Nanobody design against a Planctomycetota Clp protease adaptor

The target is the ATP-dependent Clp protease adaptor protein from Planctomycetota.

Target sequence: MPSIGVSVTPELETDTETRLAPLFHVVLVDDQEHTYEYVVEMVSKVFRKSSEVSFRHAVEVDGTGRTILQTCALEVAELKRDQVKSYGGDWRLGSVTSMHAELERAE

Starting nanobody, numbered sequentially along the chain: QVQLQESGGGLVQAGGSLRLSCAASGSISRFYFITWYRQAPGKQREWVATMLGDGMKFYASSVEGRFTLSRDNAKNTVYLQMNSLKPEDTAVYYCNLRRRSDEYWGQGTQVTVSS

In silico complex, binder last:
Amino acid sequence: MPSIGVSVTPELETDTETRLAPLFHVVLVDDQEHTYEYVVEMVSKVFRKSSEVSFRHAVEVDGTGRTILQTCALEVAELKRDQVKSYGGDWRLGSVTSMHAELERAE
Amino acid sequence: QVQLQESGGGLVQAGGSLRLSCAASGSISRFYFITWYRQAPGKQREWVATMLGDGMKFYASSVEGRFTLSRDNAKNTVYLQMNSLKPEDTAVYYCNLRRRSDEYWGQGTQVTVSS
């Protein structure tokens, strides 16, 4: 009966470093198609923020053109961006489109 | 154009109450939000309270529980009920009406709270 010699060479672990996944900012971008009431409602519901915190975001985006709503891992940031982009229009202004959100790599 | 006139200011003892009014010269779209600011001499203007068109209300922590916003749409008027007034509430109070880049200010009404 033939004998089978088994030799196991350990694989070199050439990528043993664990790298922290980068974080992303979910950035709300200002427009003229949505009211303060819309922003407070949407931010409160999508990001589970208080009305007061959501109001401060509305003031910031109106004054600076942008506000960072959340900083998180890419997969969560993409979900949140998509939730903003699918929230719907603002009937108060006849808007039929959602607001824009963008992702920005955090450091 | 909308003109805003504040009224109801005056001299009051600490612990007292005043009701400020902000009357608009024309119909206010329900999509405008109304903010009260105040400014004491030599200080920066301070946010006091905001009412959104849907009736949602926000207050600065220094006044929460003491000041109350309300509105009367038939009169195109917003009110700031100020209770339990303190000397640090002494300021000129301004009404501000805003929508996006569209903004109107009143001339202000003086509130003086004595010890």

All structures and binding outcomes here are computed predictions, not measurements.

Round 1 makes L52F, D54S and F58I in the binder's CDR2, and predicted affinity improves over the starting design. Leu52 lay against the target's Glu37 and Phe55; the larger Phe52 also reaches Tyr36. Asp54 held a negative charge beside the target's Glu37, whereas Ser54 keeps the backbone hydrogen bond to it and adds another, plausibly replacing repulsion with attraction. Ile58 stays on the target's Ser51 and Phe55 but leaves Glu52. The pose also shifts, so no single mutation can take the credit. All three are carried forward.

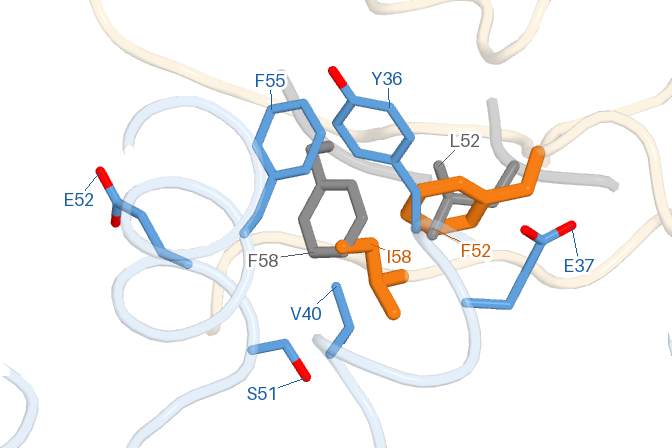
L52F and F58I near the target's Tyr36, Glu37, Ser51 and Phe55, with old side chains gray, new ones orange and target residues blue. Dashes in these pictures mark polar contacts in a single prediction; the text goes by what most predictions agree on, which may be fewer bonds.

Round 2 tries F52W and S54G, and there is reason to expect much weaker binding than with the best design so far. No reliable pose emerges. Tryptophan may be too bulky for the space Phe52 fills, and glycine has no hydroxyl to offer the target's Glu37. Neither is kept.

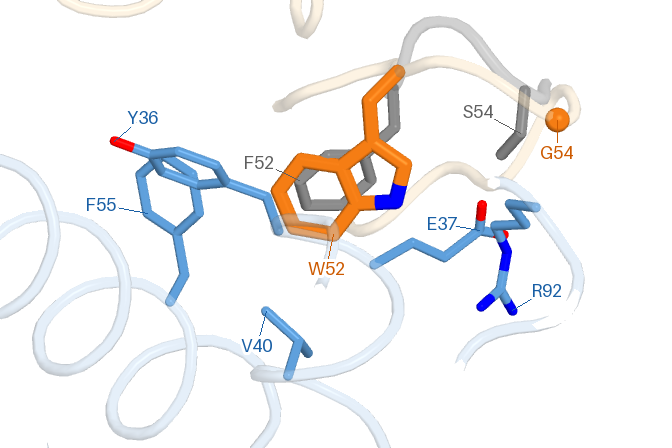
F52W and S54G near the target's Tyr36, Glu37 and Phe55.

Round 3 tests F52V alone, and the prediction marks it as affinity-reducing. The binder again lacks a dependable pose. Short, branched valine probably cannot span the target's Tyr36, Glu37 and Phe55 as the ring does, so Phe52 stays.

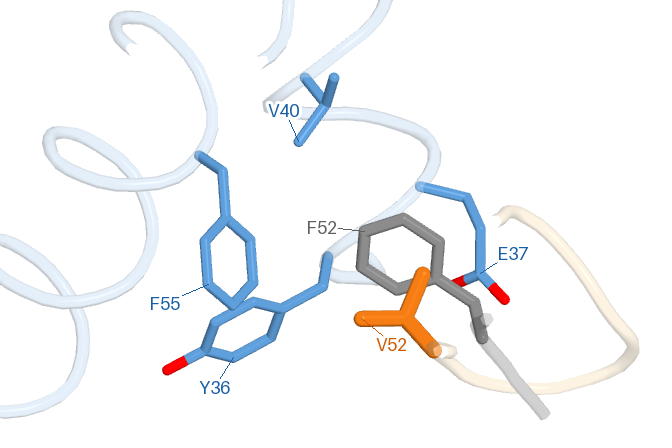
F52V beside the target's Tyr36, Glu37, Val40 and Phe55.

With T50W in round 4, the binder's predicted affinity falls sharply. Thr50, in CDR2, rests against the target's Phe55, and the variant cannot be placed with confidence. The likely explanation is that an indole ring does not fit where a small side chain already makes contact. Thr50 remains.

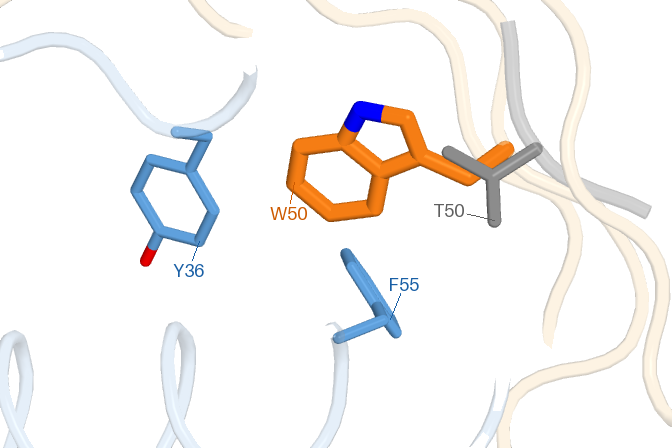
T50W beside the target's Tyr36 and Phe55.

Carrying F33W and S54T in round 5, the modelled complex appears far less stable than that of the best design so far. Phe33, in CDR1, touches the target's Tyr36 and Phe55, while Ser54 bonds to Glu37. Both replacements preserve the chemistry but add bulk, so crowding is possible, though without a credible pose neither can be singled out. Both are dropped.

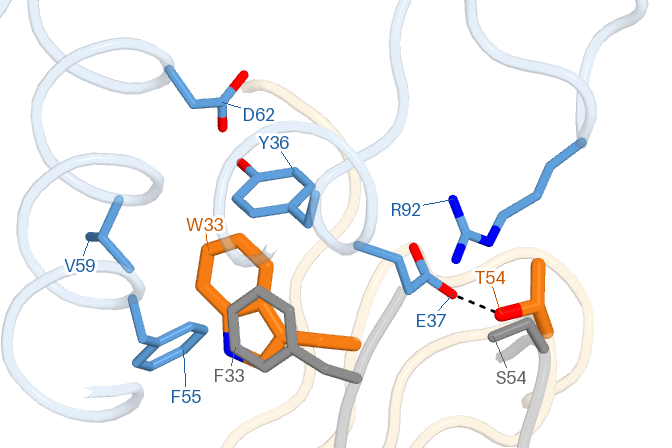
F33W and S54T near the target's Tyr36, Glu37 and Phe55.

Given F33W, F52R and M56H in round 6, the variant is expected to fall far short of the best design so far. No convincing pose is found. The mutations disturb both binder rings that contact the target's Tyr36 and Phe55, as well as Met56, which lies along Glu37, Val40 and Glu41. Arginine might suit the nearby acids, but it is probably a poor substitute for a ring in nonpolar packing. None is adopted.

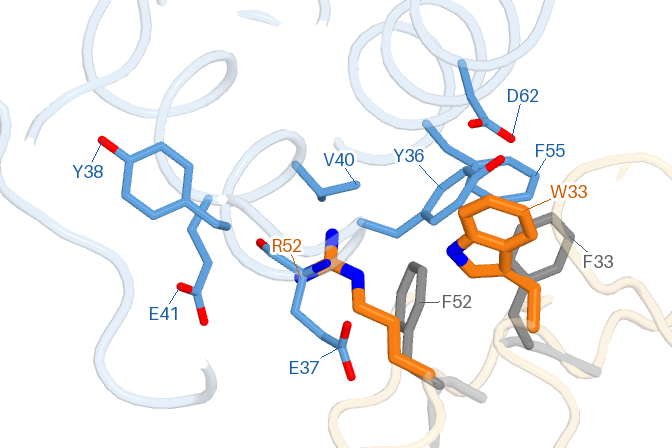
F52R and F33W, with the variant laid onto the earlier design's pose, near the target's Tyr36, Glu37 and Phe55.

Round 7 combines Y32T, F52Y and I58T, and predicted affinity is greatly diminished. The binder's Tyr32 had no persistent target contact, but Phe52 and Ile58 both met the target's Phe55. Hydroxyl groups at those positions could be costly to bury, although the pose is too uncertain to confirm it. The set is discarded.

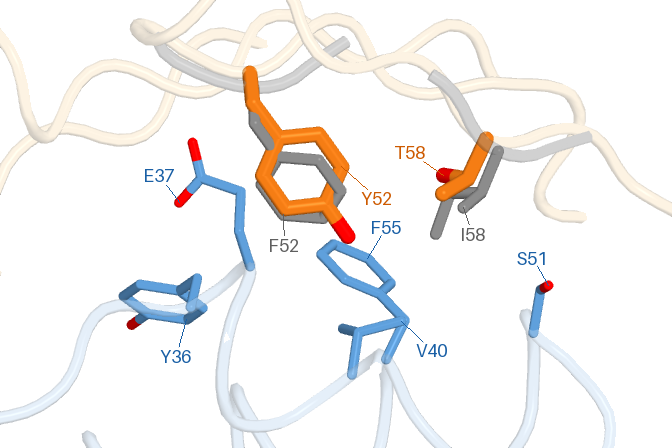
F52Y and I58T, with the variant laid onto the earlier design's pose, near the target's Tyr36, Ser51 and Phe55.

Round 8 makes R100K and S101G in CDR3, and there is reason to expect stronger binding. Arg100 only grazed the target's Asp62. Lys100 forms a salt bridge with the target's Asp30, hydrogen-bonds to the Asp31 backbone and lies against Tyr36 and Asp62. Ser101 had no lasting contact, while Gly101 makes a backbone hydrogen bond to Asp62. Glycine's flexibility may let the loop settle and deliver a positive charge to this acidic patch. Both mutations join the best design so far.

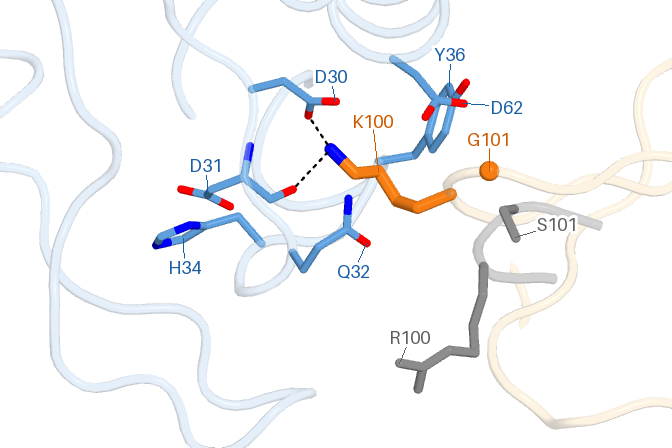
R100K and S101G, with the old binder laid onto the new pose, near the target's Asp30, Asp31, Tyr36 and Asp62.

Round 9 pairs S54R with K100R, a combination predicted to be affinity-reducing. Position 54 gives up its hydrogen bond to the target's Glu37 and instead contacts Arg92, bonding to its backbone. Arg100 forms salt bridges with the target's Asp30 and Asp62 but loses the lysine's packing on Tyr36. The new interactions apparently do not repay those lost, and Ser54 and Lys100 stay.

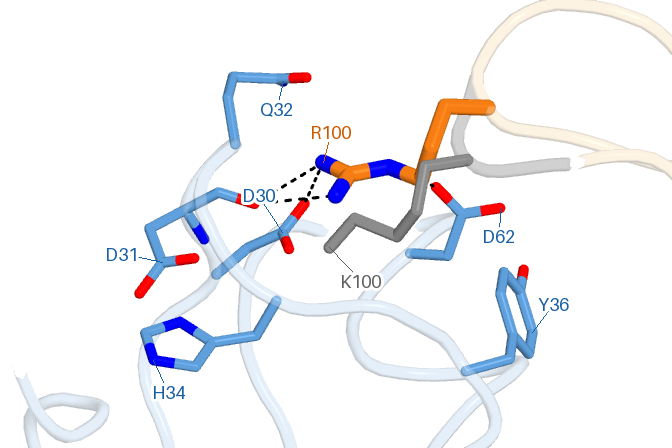
K100R among the target's Asp30, Asp31, Tyr36 and Asp62.

With M56R and G101Y in round 10, computed affinity falls. Met56 by now only brushes the target's Glu37, Val40 and Glu41, and arginine is similarly loose, forming no salt bridge despite its charge. Tyr101 packs against and hydrogen-bonds to the target's Gln32, and the binder's Arg98 gains a bond to Tyr36. The backbone bond to Asp62 disappears, however, which may matter more. Neither mutation is kept.

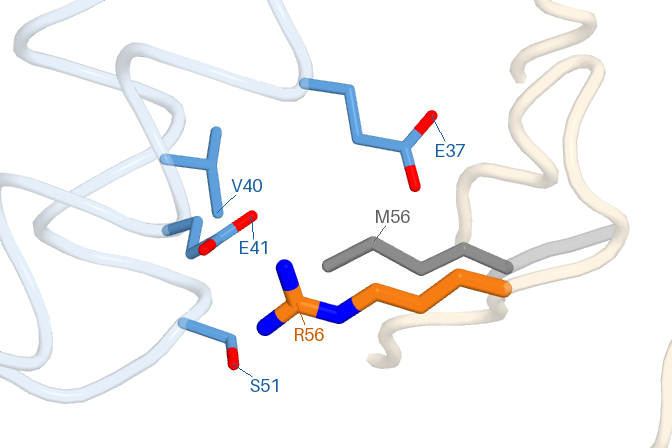
M56R near the target's Glu37, Val40, Glu41 and Ser51.

Carrying F31H, F52Y and R98S in round 11, the predicted complex appears much less stable. No trustworthy pose remains. The binder's Phe31 had rested on the target's Leu93, and both Phe52 and Arg98 on Tyr36. Making the rings more polar and shortening the arginine could weaken any of these contacts. All three are set aside.

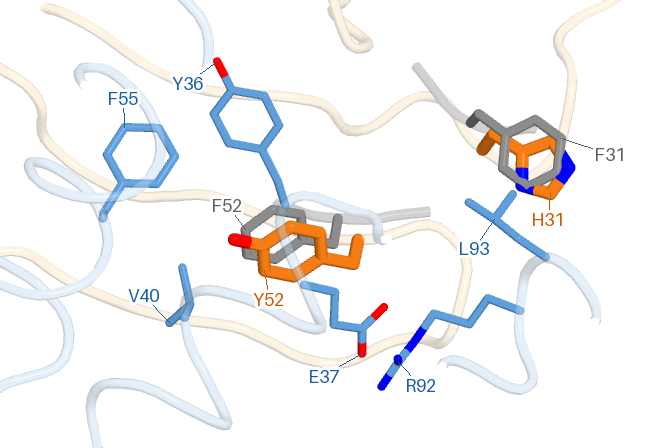
F52Y and F31H near the target's Tyr36, Phe55 and Leu93.

Given R30M, T50L and G101F in round 12, the variant is expected to bind less well than the best design so far. Met30 packs against the target's Trp91, where Arg30 had only skimmed Arg92. Leu50 keeps threonine's contact with the target's Phe55, but the binder's Phe52 loses its own. Phe101 trades the backbone bond to Asp62 for packing on Gln32. The added hydrophobic surface seems not to compensate, and nothing is carried forward.

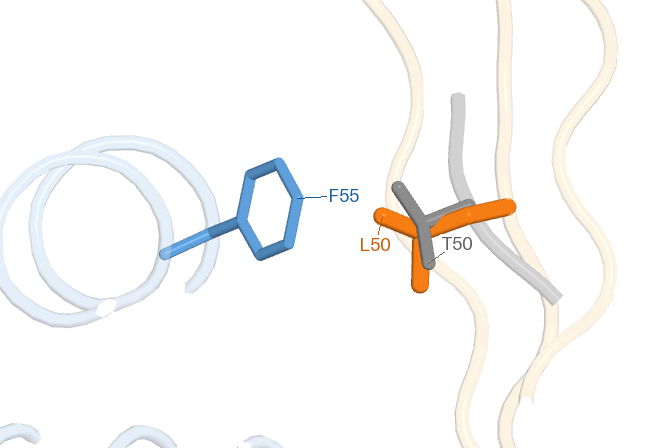
T50L beside the target's Phe55.

Round 13 isolates G101D, and predicted affinity is diminished. The backbone hydrogen bond to the target's Asp62 gives way to a carboxylate close to that same acid. Repulsion probably contributes, but uncharged replacements lose the bond too, suggesting that the loop needs glycine itself. Gly101 stays.

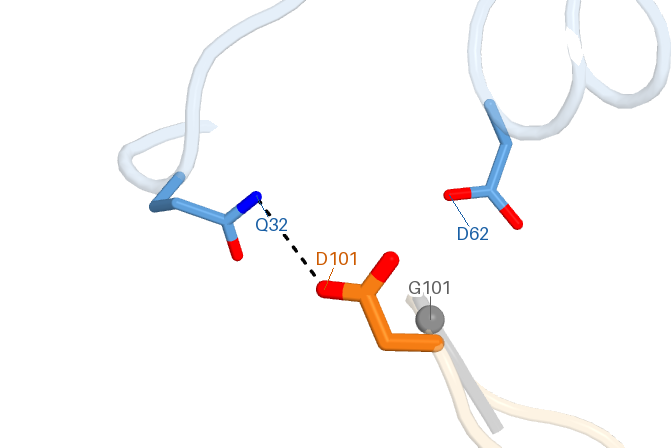
G101D near the target's Gln32 and Asp62.

Round 14 tries F52N and R98L, and there is reason to expect far weaker binding. The variant has no well-defined pose. Both original side chains leaned on the target's Tyr36, and a small polar amide and a shorter, uncharged leucine may leave that ring poorly covered. Both mutations are dropped.

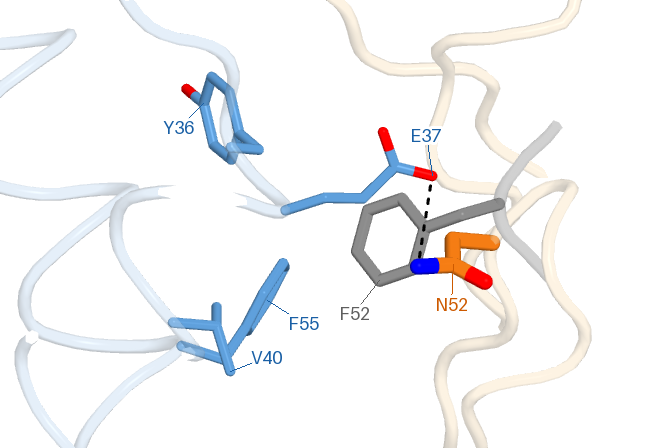
F52N near the target's Tyr36, Glu37, Val40 and Phe55.

Round 15 tests I58L, which is predicted to be roughly affinity-neutral. Leucine keeps isoleucine's contacts with the target's Ser51 and Phe55 and also touches Val40, with no clear benefit. The site seems to accept either shape of medium-sized hydrophobic side chain. The best design so far retains Ile58.

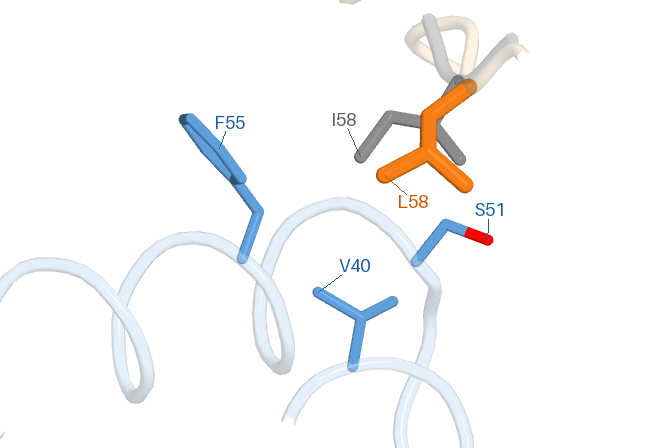
I58L beside the target's Val40, Ser51 and Phe55.

With F31G, K100R and G101S in round 16, modelled affinity falls. Gly31 loses the ring's contact with the target's Leu93, Ser101 loses the backbone bond to Asp62, and Thr50 leaves Phe55. Arg100 keeps the lysine's contacts and adds bonds to the target's Asp62 and His34 backbone, while Arg98 also pairs with Asp62. As in round 9, extra salt bridges do not appear to offset losses elsewhere. The mutations are not adopted.

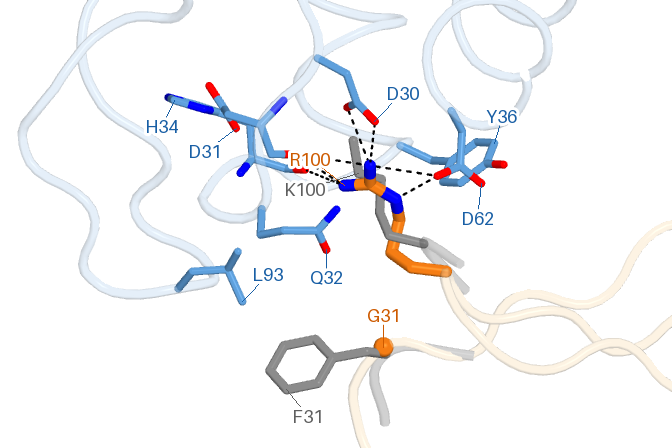
K100R and F31G near the target's Asp30, His34, Asp62 and Leu93.

Carrying M56S alone in round 17, the computed complex appears more stable than that of the best design so far. Methionine's glancing contacts with the target's Glu37, Val40 and Glu41 become a hydrogen bond to Glu37, which Ser54 also engages. The binder's Phe52 exchanges its contact with Phe55 for one with Val40. A short hydrogen-bond donor seems to suit this acidic edge better than a long, loosely held chain. M56S is carried forward.

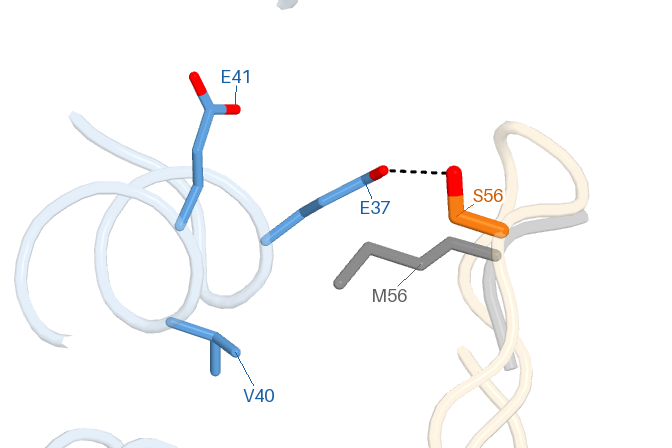
M56S beside the target's Glu37, Val40 and Glu41.

Given F33M, I58Y and R98F in round 18, the variant is expected to fall far short of the best design so far. Its pose is unreliable. The original residues covered the target's Tyr36, Ser51 and Phe55, and removing one ring while introducing others may spoil that fit, though the cause cannot be assigned. None is kept.

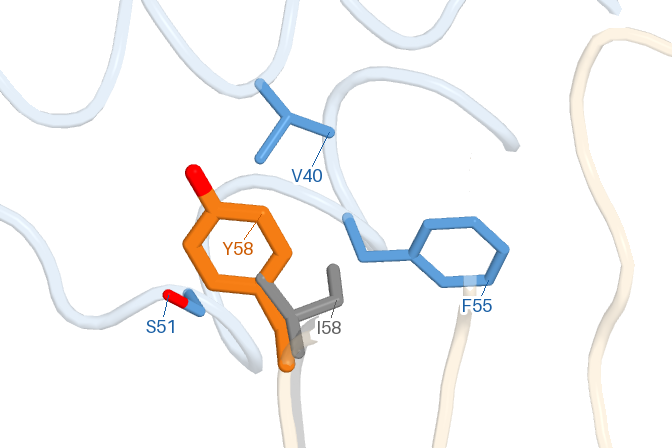
I58Y, with the variant laid onto the earlier design's pose, near the target's Val40, Ser51 and Phe55.

The best design overall comes from round 17 and carries L52F, D54S, M56S, F58I, R100K and S101G. It is predicted to bind far better than the starting nanobody, with moderate confidence in the modelled interface.

Final sequence: QVQLQESGGGLVQAGGSLRLSCAASGSISRFYFITWYRQAPGKQREWVATMFGSGSKIYASSVEGRFTLSRDNAKNTVYLQMNSLKPEDTAVYYCNLRRKGDEYWGQGTQVTVSS

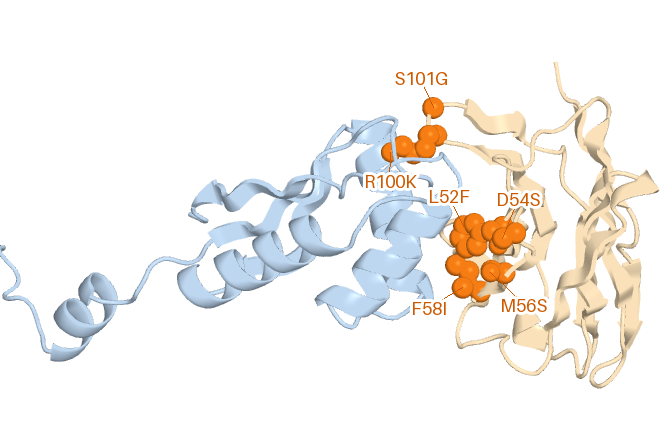
The whole final complex, with the target pale blue, the binder pale orange and side chains that differ from the start as orange spheres.

The predictions favor a binder that closely covers the target's Tyr36 and Phe55. That means phenylalanine at binder positions 33 and 52, a small residue such as Thr50, and isoleucine or leucine at 58, supported by Arg98 on Tyr36, framework Trp47 on Phe55 and Phe31 on Leu93. Around this core, they favor serines at 54 and 56 to hydrogen-bond with the target's Glu37, Lys100 to pair with Asp30, and Gly101 to bring the backbone to Asp62.

The clearest things to avoid, each predicted to weaken binding on its own, are tryptophan at binder position 50, valine at 52 and aspartate at 101. Combined mutations also argue, less directly, against bulkier or polar replacements for the core rings, an acid beside the target's Glu37, long side chains at 54 and 56, and any side chain at 101.